Designing a Minibinder Against the Ribosomal Protein bS20

The target is the small ribosomal subunit protein bS20 from Oscillospiraceae; the sequence shown may be one domain of it.

Target sequence: MAAAKNAGPKKRPTPEKRDKTNKIRAARNKATKSALKTAIKKAYVGGTDRVAVIRYAIKRVDQACAKGILHKNNAARKKSQLMKLLNKAS

Starting binder, 94 residues: DDEDAIFDAADTAESRAEIVAKIAEILEKAGADDFAARVRRVGKEATSYRELKRGVADVMEAYVKKVDDESDDPEEDDRADDVRTEAFEILAEQ

Backbone model:
């Protein structure tokens, strides 16, 4: 008989719950973008181990594209540029 | 063929200034005059290609970060990334 404690419209989702989920996703996407930008920077302007660094940057481009963080056309362009750089370094 | 020997012979204040001018113009065309001025300052202070590459790359990272912080438009982020890549390609040619 605990019917009185179910008084109705308080049971809908709260903005705080939605905001927390959005903040977690946004932070994860930002971290992925930051890691990608760092990998690309090291590929172009880093010092040693050019081949390994360039291959890692290519991997990070593919990963960002798979997560939907990077559009397919942008990822293809970035990969093409990194492959050109890899050929030059090899 | 010897990359180190070629870089040593080509690494002059004049060749670094040419690189700086190309990259600063790219930034000015993108409307980023403050960042172009920062690139030119790096060029005045750098004494080697290595110093130039590091300093210019740092400016380009700050430029992309500012665009990302000030805009949610993915097209503006893509354009800023393209500008950064153009600059990096010029740096990598040396």
């Amino acid at each position: 008989m605990a019917a009185a404690k179910n008084a109705g419209p308080k049971k809908r989702p709260t903005p705080e719950k939605r905001d927390k989920t959005n903040k977690i996703r946004a932070a994860r996407n930002k971290a992925t973008k930051s890691a990608l930008k760092t990998a690309i920077k090291k590929a172009y302007v880093g010092g040693t181990d050019r081949v390994a660094v360039i291959r890692y940057a290519i991997k990070r481009v593919d990963q960002a594209c798979a997560k939907g963080i990077l559009h397919k056309n942008n990822a293809a362009r970035k990969k093409s540029q990194l492959m050109k750089l890899l050929n030059k370094a090899s | 063929d010897d990359e180190d020997a070629i870089f040593d012979a080509a690494d002059t204040a004049e060749s670094r200034a040419e690189i700086v001018a190309k990259i600063a113009e790219i930034l000015e065309k993108a409307g980023a005059d403050d960042f172009a001025a920062r690139v030119r300052r790096v060029g005045k202070e750098a004494t080697s290609y290595r110093e130039l590459k590091r300093g210019v790359a740092d400016v380009m990272e700050a430029y992309v970060k500012k665009v990302d912080d000030e805009s949610d438009d993915p097209e503006e982020d893509d354009r800023a990334d393209d500008v950064r890549t153009e600059a990096f390609e010029i740096l990598a040619e040396q």

Every structure and every effect on binding described here is computed, not measured, and any of them could be wrong.

1. The first reference is the starting design. Candidate 1 carries Glu61→Met in the binder's helix 4, with Arg84→His and Glu93→Leu in its helix 5. Is binding lost with these three mutations? Prediction: yes, binding declines, and the reference stays. Neither design is placed on the target with any confidence, so there are no contacts to compare. One possible reason is the loss of two negative charges, since the target is rich in lysine and arginine. Which mutation matters most cannot be told.

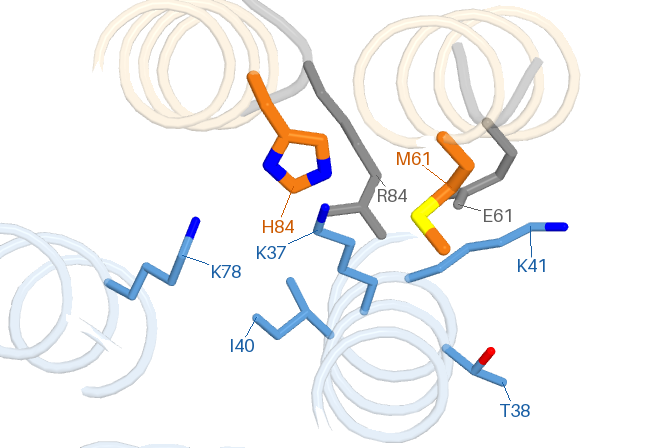
Close-up of Glu61→Met and Arg84→His, with the old side chains gray, the new ones orange and the target's residues blue, including Lys37, Thr38, Ile40, Lys41 and Lys78. Here and below, any dashes link polar atoms that lie close in one sampled model; the text goes by what most predictions agree on, which may be fewer bonds.

2. Candidate 2 combines Asp58→Glu in helix 4 with Arg84→Glu and Glu89→Met in helix 5. Would this set help or hurt the interaction with the target? Prediction: hurt. The reference is kept. Again neither model gives a trustworthy interface, so the contacts explain nothing. The arithmetic of charge is still instructive: the candidate is more acidic overall than the reference, yet it is predicted to bind less well. Extra negative charge alone does not seem to be enough, even against a basic target.

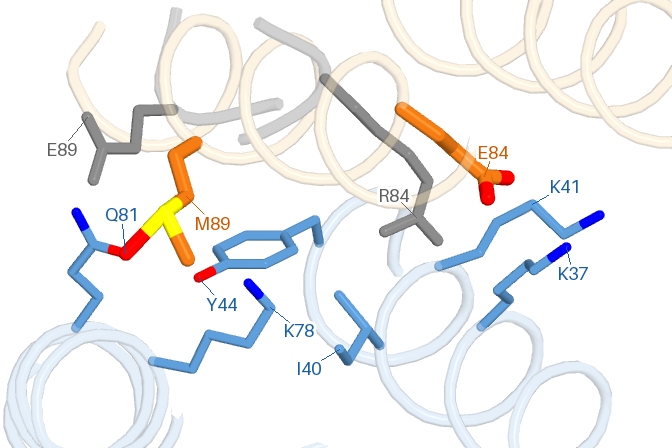
Close-up of Glu89→Met and Arg84→Glu, with target residues Lys37, Ile40, Lys41, Tyr44, Lys78 and Gln81.

3. Candidate 3 has a single mutation, Glu93→Gln, near the end of helix 5. Does it make this binder a better binder? Prediction: no, it's no different, and the reference stands. Glu93 has no reliable contact in the reference model, and Gln93 only grazes the target's Lys88. Glutamine is close to glutamate in size but has no charge, so the charge at this position probably matters little.

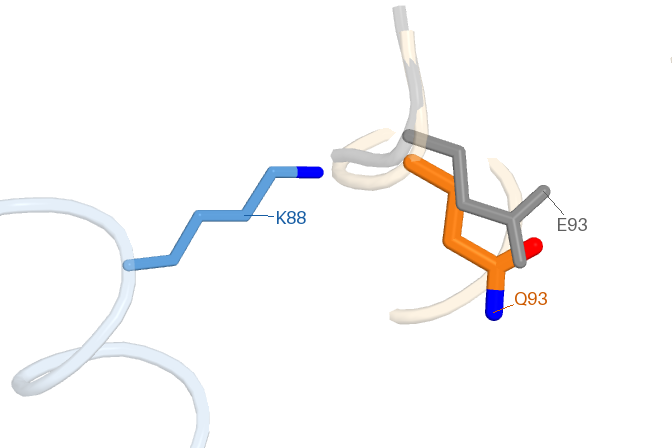
Close-up of Glu93→Gln beside the target's Lys88.

4. Candidate 4 pairs Asp58→Gly in helix 4 with Glu93→His in helix 5. Is this pair a neutral change as far as binding goes? Prediction: yes, neutral, or close to it; the reference does not change. Two acidic side chains disappear, and glycine also makes a helix more flexible, yet the predicted binding holds. With no dependable placement before or after, the contacts cannot say why.

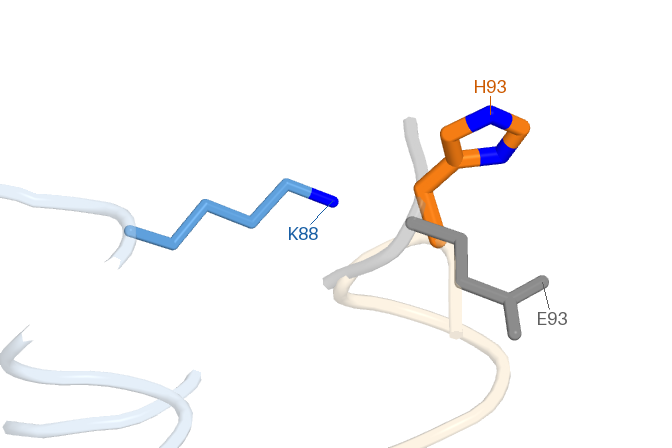
Close-up of Glu93→His beside the target's Lys88.

5. Candidate 5 changes three positions in helix 5: Phe88→Leu, Ala92→Leu and Glu93→Tyr. Say whether this raises binding. Prediction: it doesn't; it lowers it, and the reference remains. Bulk is trimmed at position 88 and added at 92 and 93. Neither complex is modelled confidently, so the contacts give no reason, and the blame cannot be assigned to any one of the three.

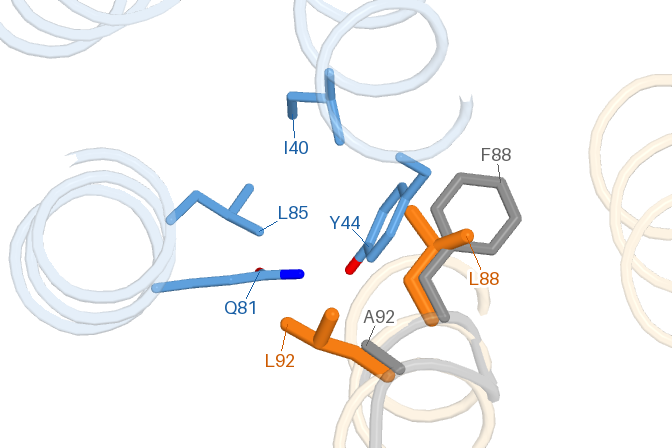
Close-up of Phe88→Leu and Ala92→Leu, the old binder laid onto the new pose, with target residues Ile40, Tyr44, Gln81 and Leu85.

6. Candidate 6 brings Ala57→Pro in helix 4, and Asp82→Ala and Glu93→Tyr in helix 5. Should this combination be avoided? Prediction: yes, binding drops, and the reference is retained. No reliable contacts exist on either side of the comparison. A likely contributor is the proline, which fits poorly within a helix, but the other two mutations may share the cost.

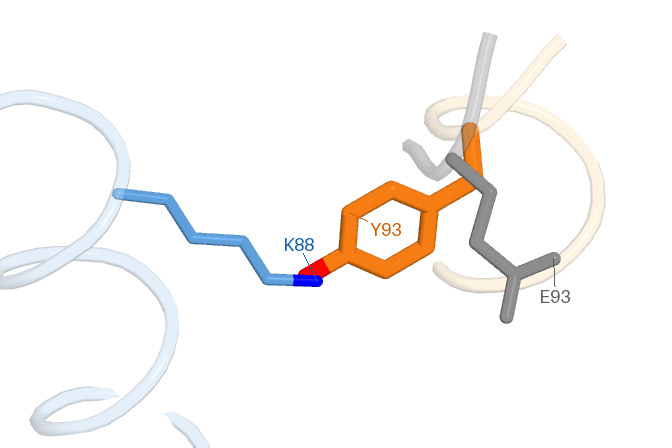
Close-up of Glu93→Tyr beside the target's Lys88.

7. Candidate 7 joins Phe88→Leu and Glu93→Ser, both in helix 5. Is binding lost with this pair? Prediction: yes, binding declines, so the reference stays put. Both new side chains are smaller than the old ones, and serine gives up a charge as well. Once more the models are too uncertain to show what either residue does, and the result goes unexplained.

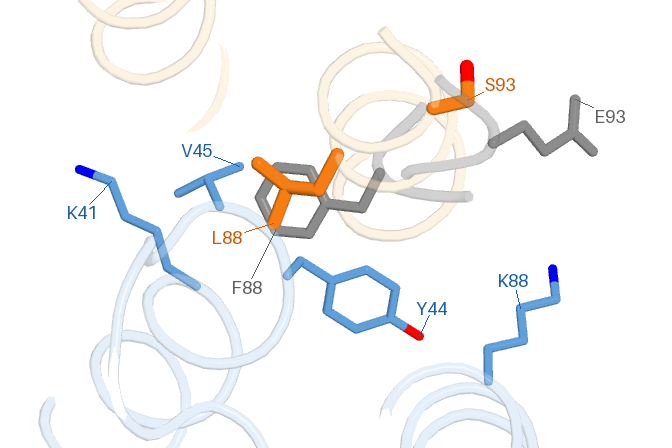
Close-up of Phe88→Leu and Glu93→Ser, with target residues Lys41, Tyr44, Val45 and Lys88.

8. Candidate 8 makes one mutation, Thr85→Ile, in helix 5. Would it help or hurt the interaction with the target? Prediction: help. This candidate becomes the new reference. Thr85 had no dependable contact, whereas Ile85 is modelled resting against the target's Ile40. The likely reason is simple: isoleucine is larger and greasier than threonine, and it meets another greasy side chain.

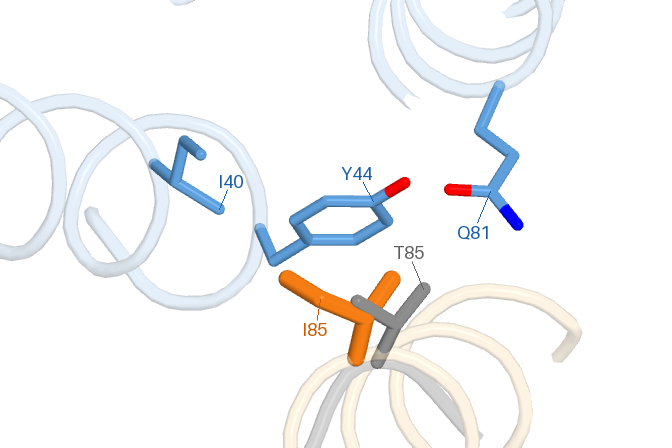
Close-up of Thr85→Ile, with target residues Ile40, Tyr44 and Gln81.

9. Candidate 9 has only Asp77→Gln, at the start of helix 5. Does it make this binder a better binder? Prediction: no, a worse one, and the reference holds. Asp77 makes no lasting contact in the reference, so no lost partner accounts for the drop, and the Gln77 model is not reliable. Perhaps the negative charge helps from a distance, given how basic the target is.

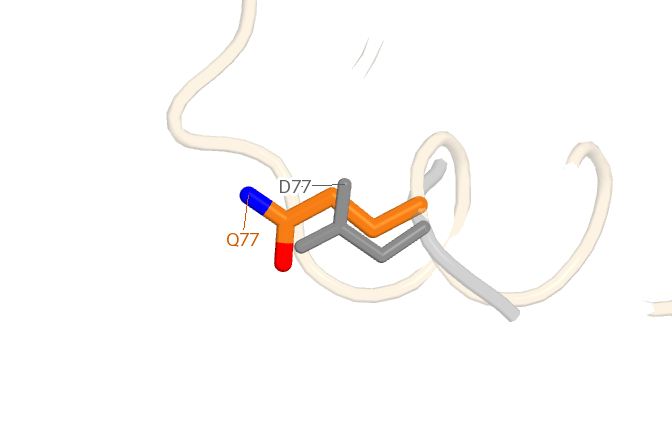
Close-up of Asp77→Gln, the variant laid onto the earlier design's pose, with no target residue close enough to be drawn.

10. Candidate 10 carries Asp82→Ser and Ile85→Arg, both in helix 5. Is this a neutral change as far as binding goes? Prediction: no, it's strongly detrimental, and the reference is unchanged. In the reference, Asp82 forms a salt bridge with the target's Arg77, and Ile85 sits against Ile40. Neither contact survives in a trustworthy model. Arginine probably suits this place badly, bringing positive charge to a basic surface, though the pair was tested only together.

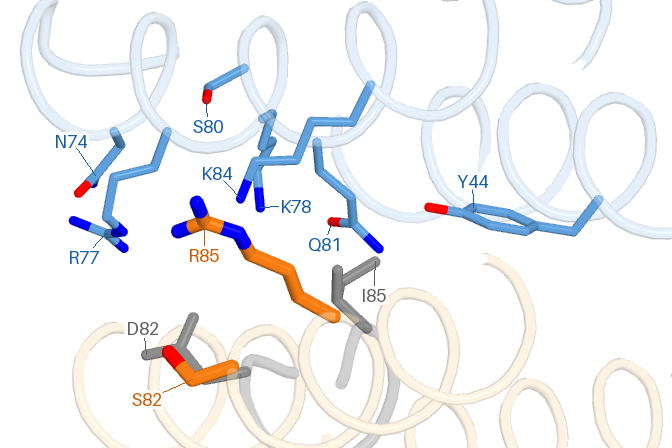
Close-up of Ile85→Arg and Asp82→Ser, with target residues including Tyr44, Asn74, Arg77, Lys78 and Gln81.

11. Candidate 11 joins Ala5→Glu in helix 1 to Ala92→Val in helix 5. Say whether this raises binding. Prediction: it does, and both mutations enter the reference. Position 5 has no steady contact before or after. At 92, a backbone hydrogen bond to the target's Lys88 gives way to Val92 lying against Tyr44. Nearby, Lys53 now meets Val45 and Glu89 hydrogen-bonds to Tyr44, while Asp58 loses its salt bridge with Lys41. Valine's extra greasy surface may well help, but the pair is not separated.

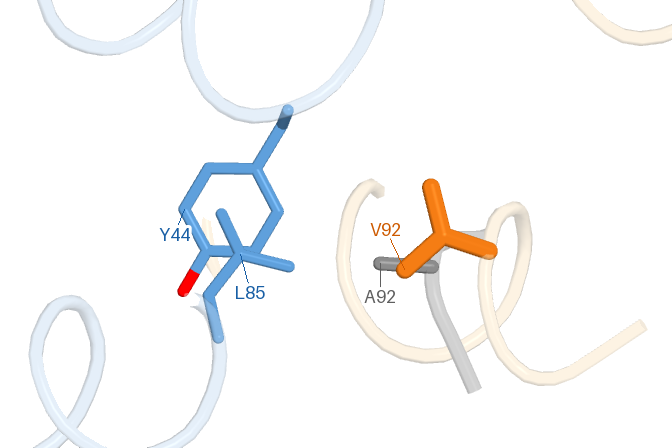
Close-up of Ala92→Val, with target residues Tyr44 and Leu85.

12. Candidate 12 makes three side chains smaller: Ile19→Val in helix 2, Val64→Ala in helix 4 and Phe88→Leu in helix 5. Should this set be avoided? Prediction: no, it boosts binding, and all three are carried forward. Position 19 has no steady contact, and Ala64 still lies against the target's Lys37. Leu88 keeps Tyr44 but gives up Lys41 and Val45. In exchange, Ala57 reaches Lys41, Asp58 forms a salt bridge with Lys41, and Glu61 hydrogen-bonds to Thr38. There are losses too: Lys53 leaves Val45, Asp78 its salt bridge with Lys33, and Asp81 its contact with Lys37. Smaller side chains may let the helices settle more favorably, but the mixed contacts do not settle the matter.

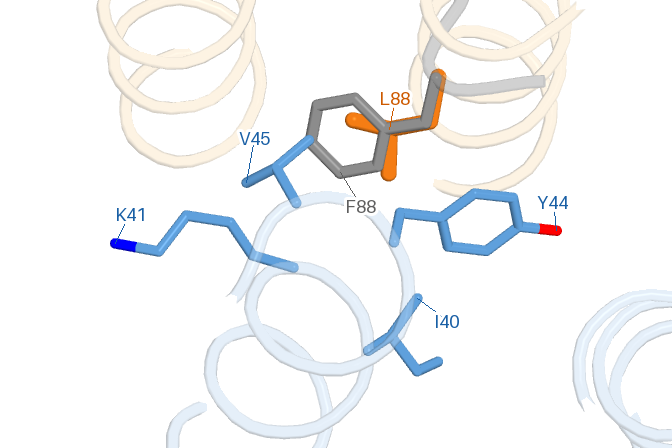
Close-up of Phe88→Leu, with target residues Ile40, Lys41, Tyr44 and Val45.

13. Candidate 13 places Lys53→Pro and Ala57→Ile in helix 4. Is binding lost with this pair? Prediction: yes, binding declines, and by a large margin; the reference stays. Before, Lys53 touches the target's Val45 only lightly, while Ala57 sits against Lys41 and Val45. Afterwards there is no dependable interface. Proline's poor fit in a helix is a likely factor, though the bulkier isoleucine cannot be cleared.

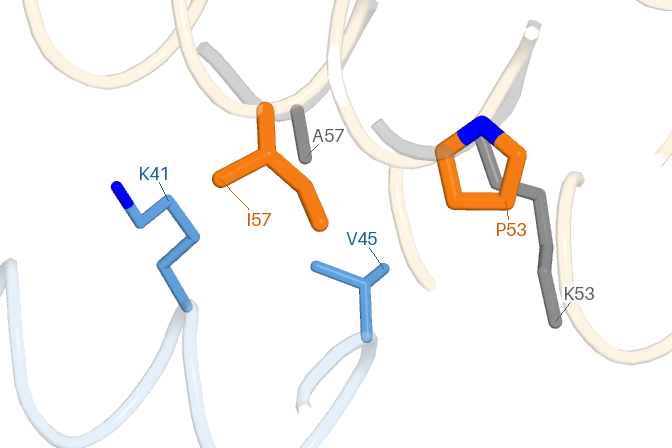
Close-up of Ala57→Ile and Lys53→Pro, the variant laid onto the earlier design's pose, with target residues Lys41 and Val45.

14. Candidate 14 tests Glu89→Asp in helix 5, alone. Would it help or hurt the interaction with the target? Prediction: hurt, and badly. The reference is kept. Glu89 rests against the target's Tyr44, and with Asp89 the model is no longer trustworthy. The charge is the same in both, so the likely difference is length: aspartate is shorter and may not reach the tyrosine as well.

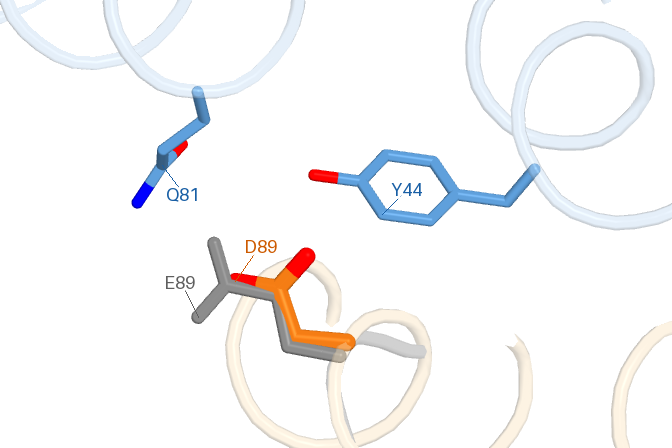
Close-up of Glu89→Asp, the variant laid onto the earlier design's pose, with target residues Tyr44 and Gln81.

15. Candidate 15 has one mutation, Arg84→Phe, in helix 5. Does it make this binder a better binder? Prediction: yes, it does, and it becomes the reference. The arginine side chain hydrogen-bonds to the backbone of the target's Lys37 and lies along Lys37 and Ile40. Phe84 gives up that hydrogen bond but covers Lys37, Ile40 and Lys41. Elsewhere, Lys53 meets Val45, Asp81 forms a salt bridge with Lys37, and Leu88 reaches Ile40. Phenylalanine's broad, greasy ring probably suits Ile40 and the carbon chains of the lysines.

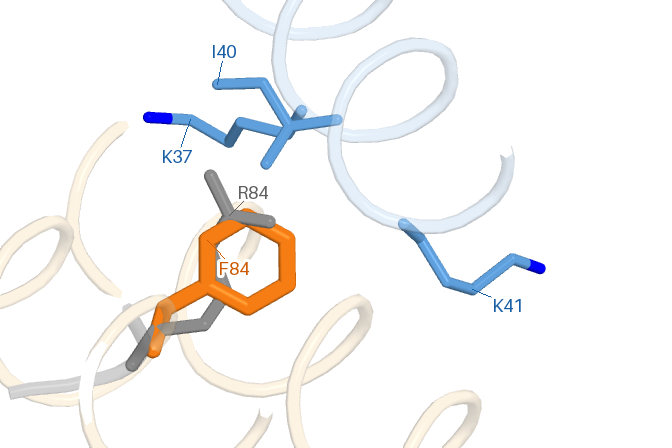
Close-up of Arg84→Phe, with target residues Lys37, Ile40 and Lys41.

16. Candidate 16 makes a single mutation, Ala64→Lys, in helix 4. Is it a neutral change as far as binding goes? Prediction: no, it's severely detrimental, so the reference stays. Ala64 sits close against the target's Lys37, and the Lys64 model has no reliable interface. A long, positively charged side chain next to another lysine likely brings repulsion where a small neutral one fitted.

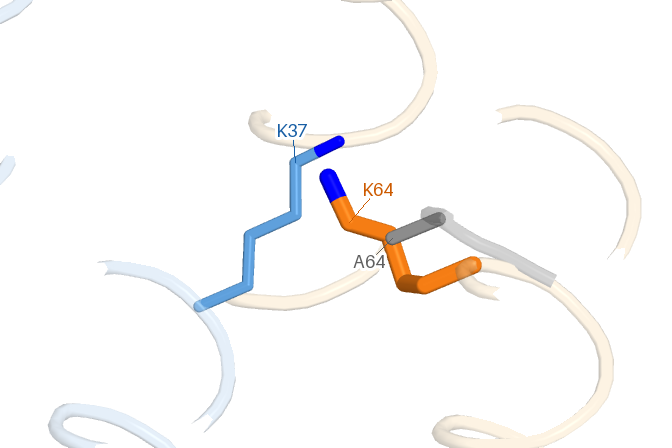
Close-up of Ala64→Lys beside the target's Lys37.

17. Candidate 17 combines Lys53→Arg in helix 4 with Asp82→Asn in helix 5. Say whether this raises binding. Prediction: it doesn't; binding is flat, and the reference stands. Arg53 keeps the contact with the target's Val45. Asn82 replaces the salt bridge to Arg77 with a hydrogen bond. Both swaps keep similar size and polarity, which probably explains why so little changes.

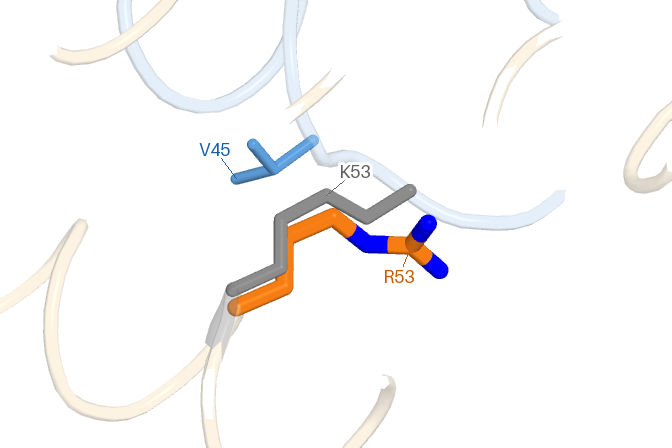
Close-up of Lys53→Arg beside the target's Val45.

18. Candidate 18 carries Lys65→Asn in helix 4, with Asp77→Glu and Leu88→Phe in helix 5. Should this set be avoided? Prediction: yes, binding drops a long way, and the reference is kept. Lys65 hydrogen-bonds to the target's Ser34 and Thr38 and lies against Ser34 and Lys37; Asn65 makes only slight contact with Ser34 and Lys37. Glu77 keeps a salt bridge with Lys33 but loses the one with Lys37. Phe88 holds Ile40 and Tyr44 and adds Lys41. The whole binder also shifts: Asp69 gains a salt bridge with Lys30, while backbone hydrogen bonds from Asp68 and Asp69 and a salt bridge from Asp72, all to Lys30, are lost. Asparagine's shorter reach is a plausible cause, but the three mutations are not separated.

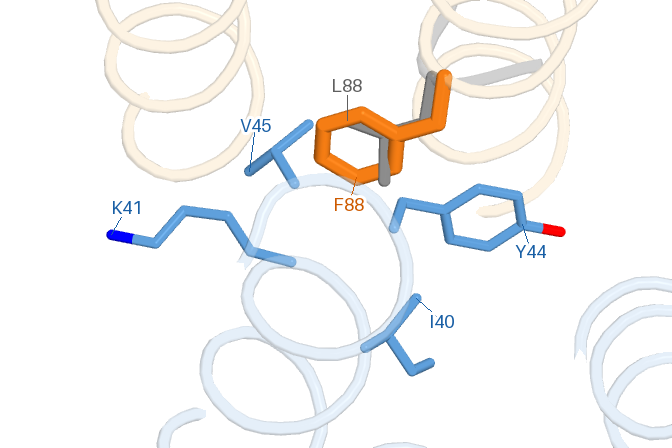
Close-up of Leu88→Phe, with target residues Ile40, Lys41, Tyr44 and Val45.

The overall best is therefore candidate 15, predicted to bind far better than the starting design. It carries Ala5→Glu, Ile19→Val, Val64→Ala, Arg84→Phe, Thr85→Ile, Phe88→Leu and Ala92→Val.

Final binder: DDEDEIFDAADTAESRAEVVAKIAEILEKAGADDFAARVRRVGKEATSYRELKRGVADVMEAYAKKVDDESDDPEEDDRADDVFIEALEILVEQ

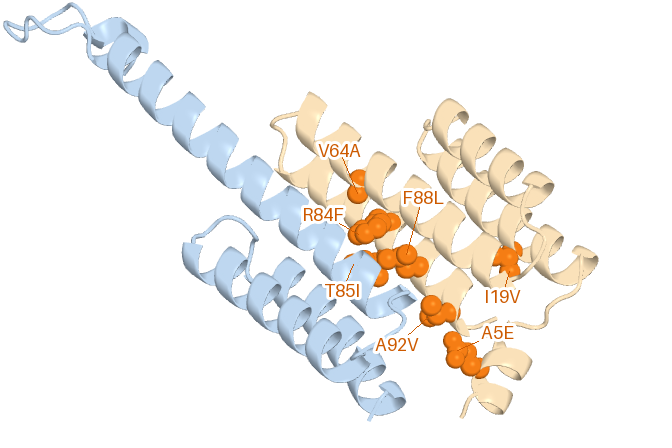
The whole final complex, with the target pale blue, the binder pale orange and the side chains that differ from the start shown as orange spheres.

What does this target want from a binder? The predictions favor two helices, 4 and 5, that answer both its greasy patch and its many positive charges.

On helix 5, positions 84, 85, 88 and 92 favor greasy side chains facing the target's Ile40 and Tyr44. The support is clearest for Phe84 and Ile85, each tested alone. Val92 and Leu88 arrived with other mutations, and Leu88 also appeared in two weaker sets, so its own value is uncertain. Glu89 looks sensitive to length: even aspartate is predicted to cost a great deal.

Around that patch, acidic side chains suit the basic residues. In the final model, Asp58 and Glu61 pair with Lys41, Asp72 with Lys30, Asp68 with Lys33, Asp77 with Lys33 and Lys37, Asp81 with Lys37 and Lys78, and Asp82 with Arg77. They are not all equally strict: asparagine at 82 is predicted to serve about as well, when tested alongside Arg53. Position 93 tolerates glutamine.

On helix 4, position 64 favors a small, neutral residue near Lys37, and Ala57 fits closely against Lys41 and Val45. Lys65 is the useful exception to the preference for acids, reaching Ser34 and Thr38.

What should be avoided? Above all, a lysine at 64. Arginine at 85 and proline at 53 or 57 also look unwise, though each was tried only in company.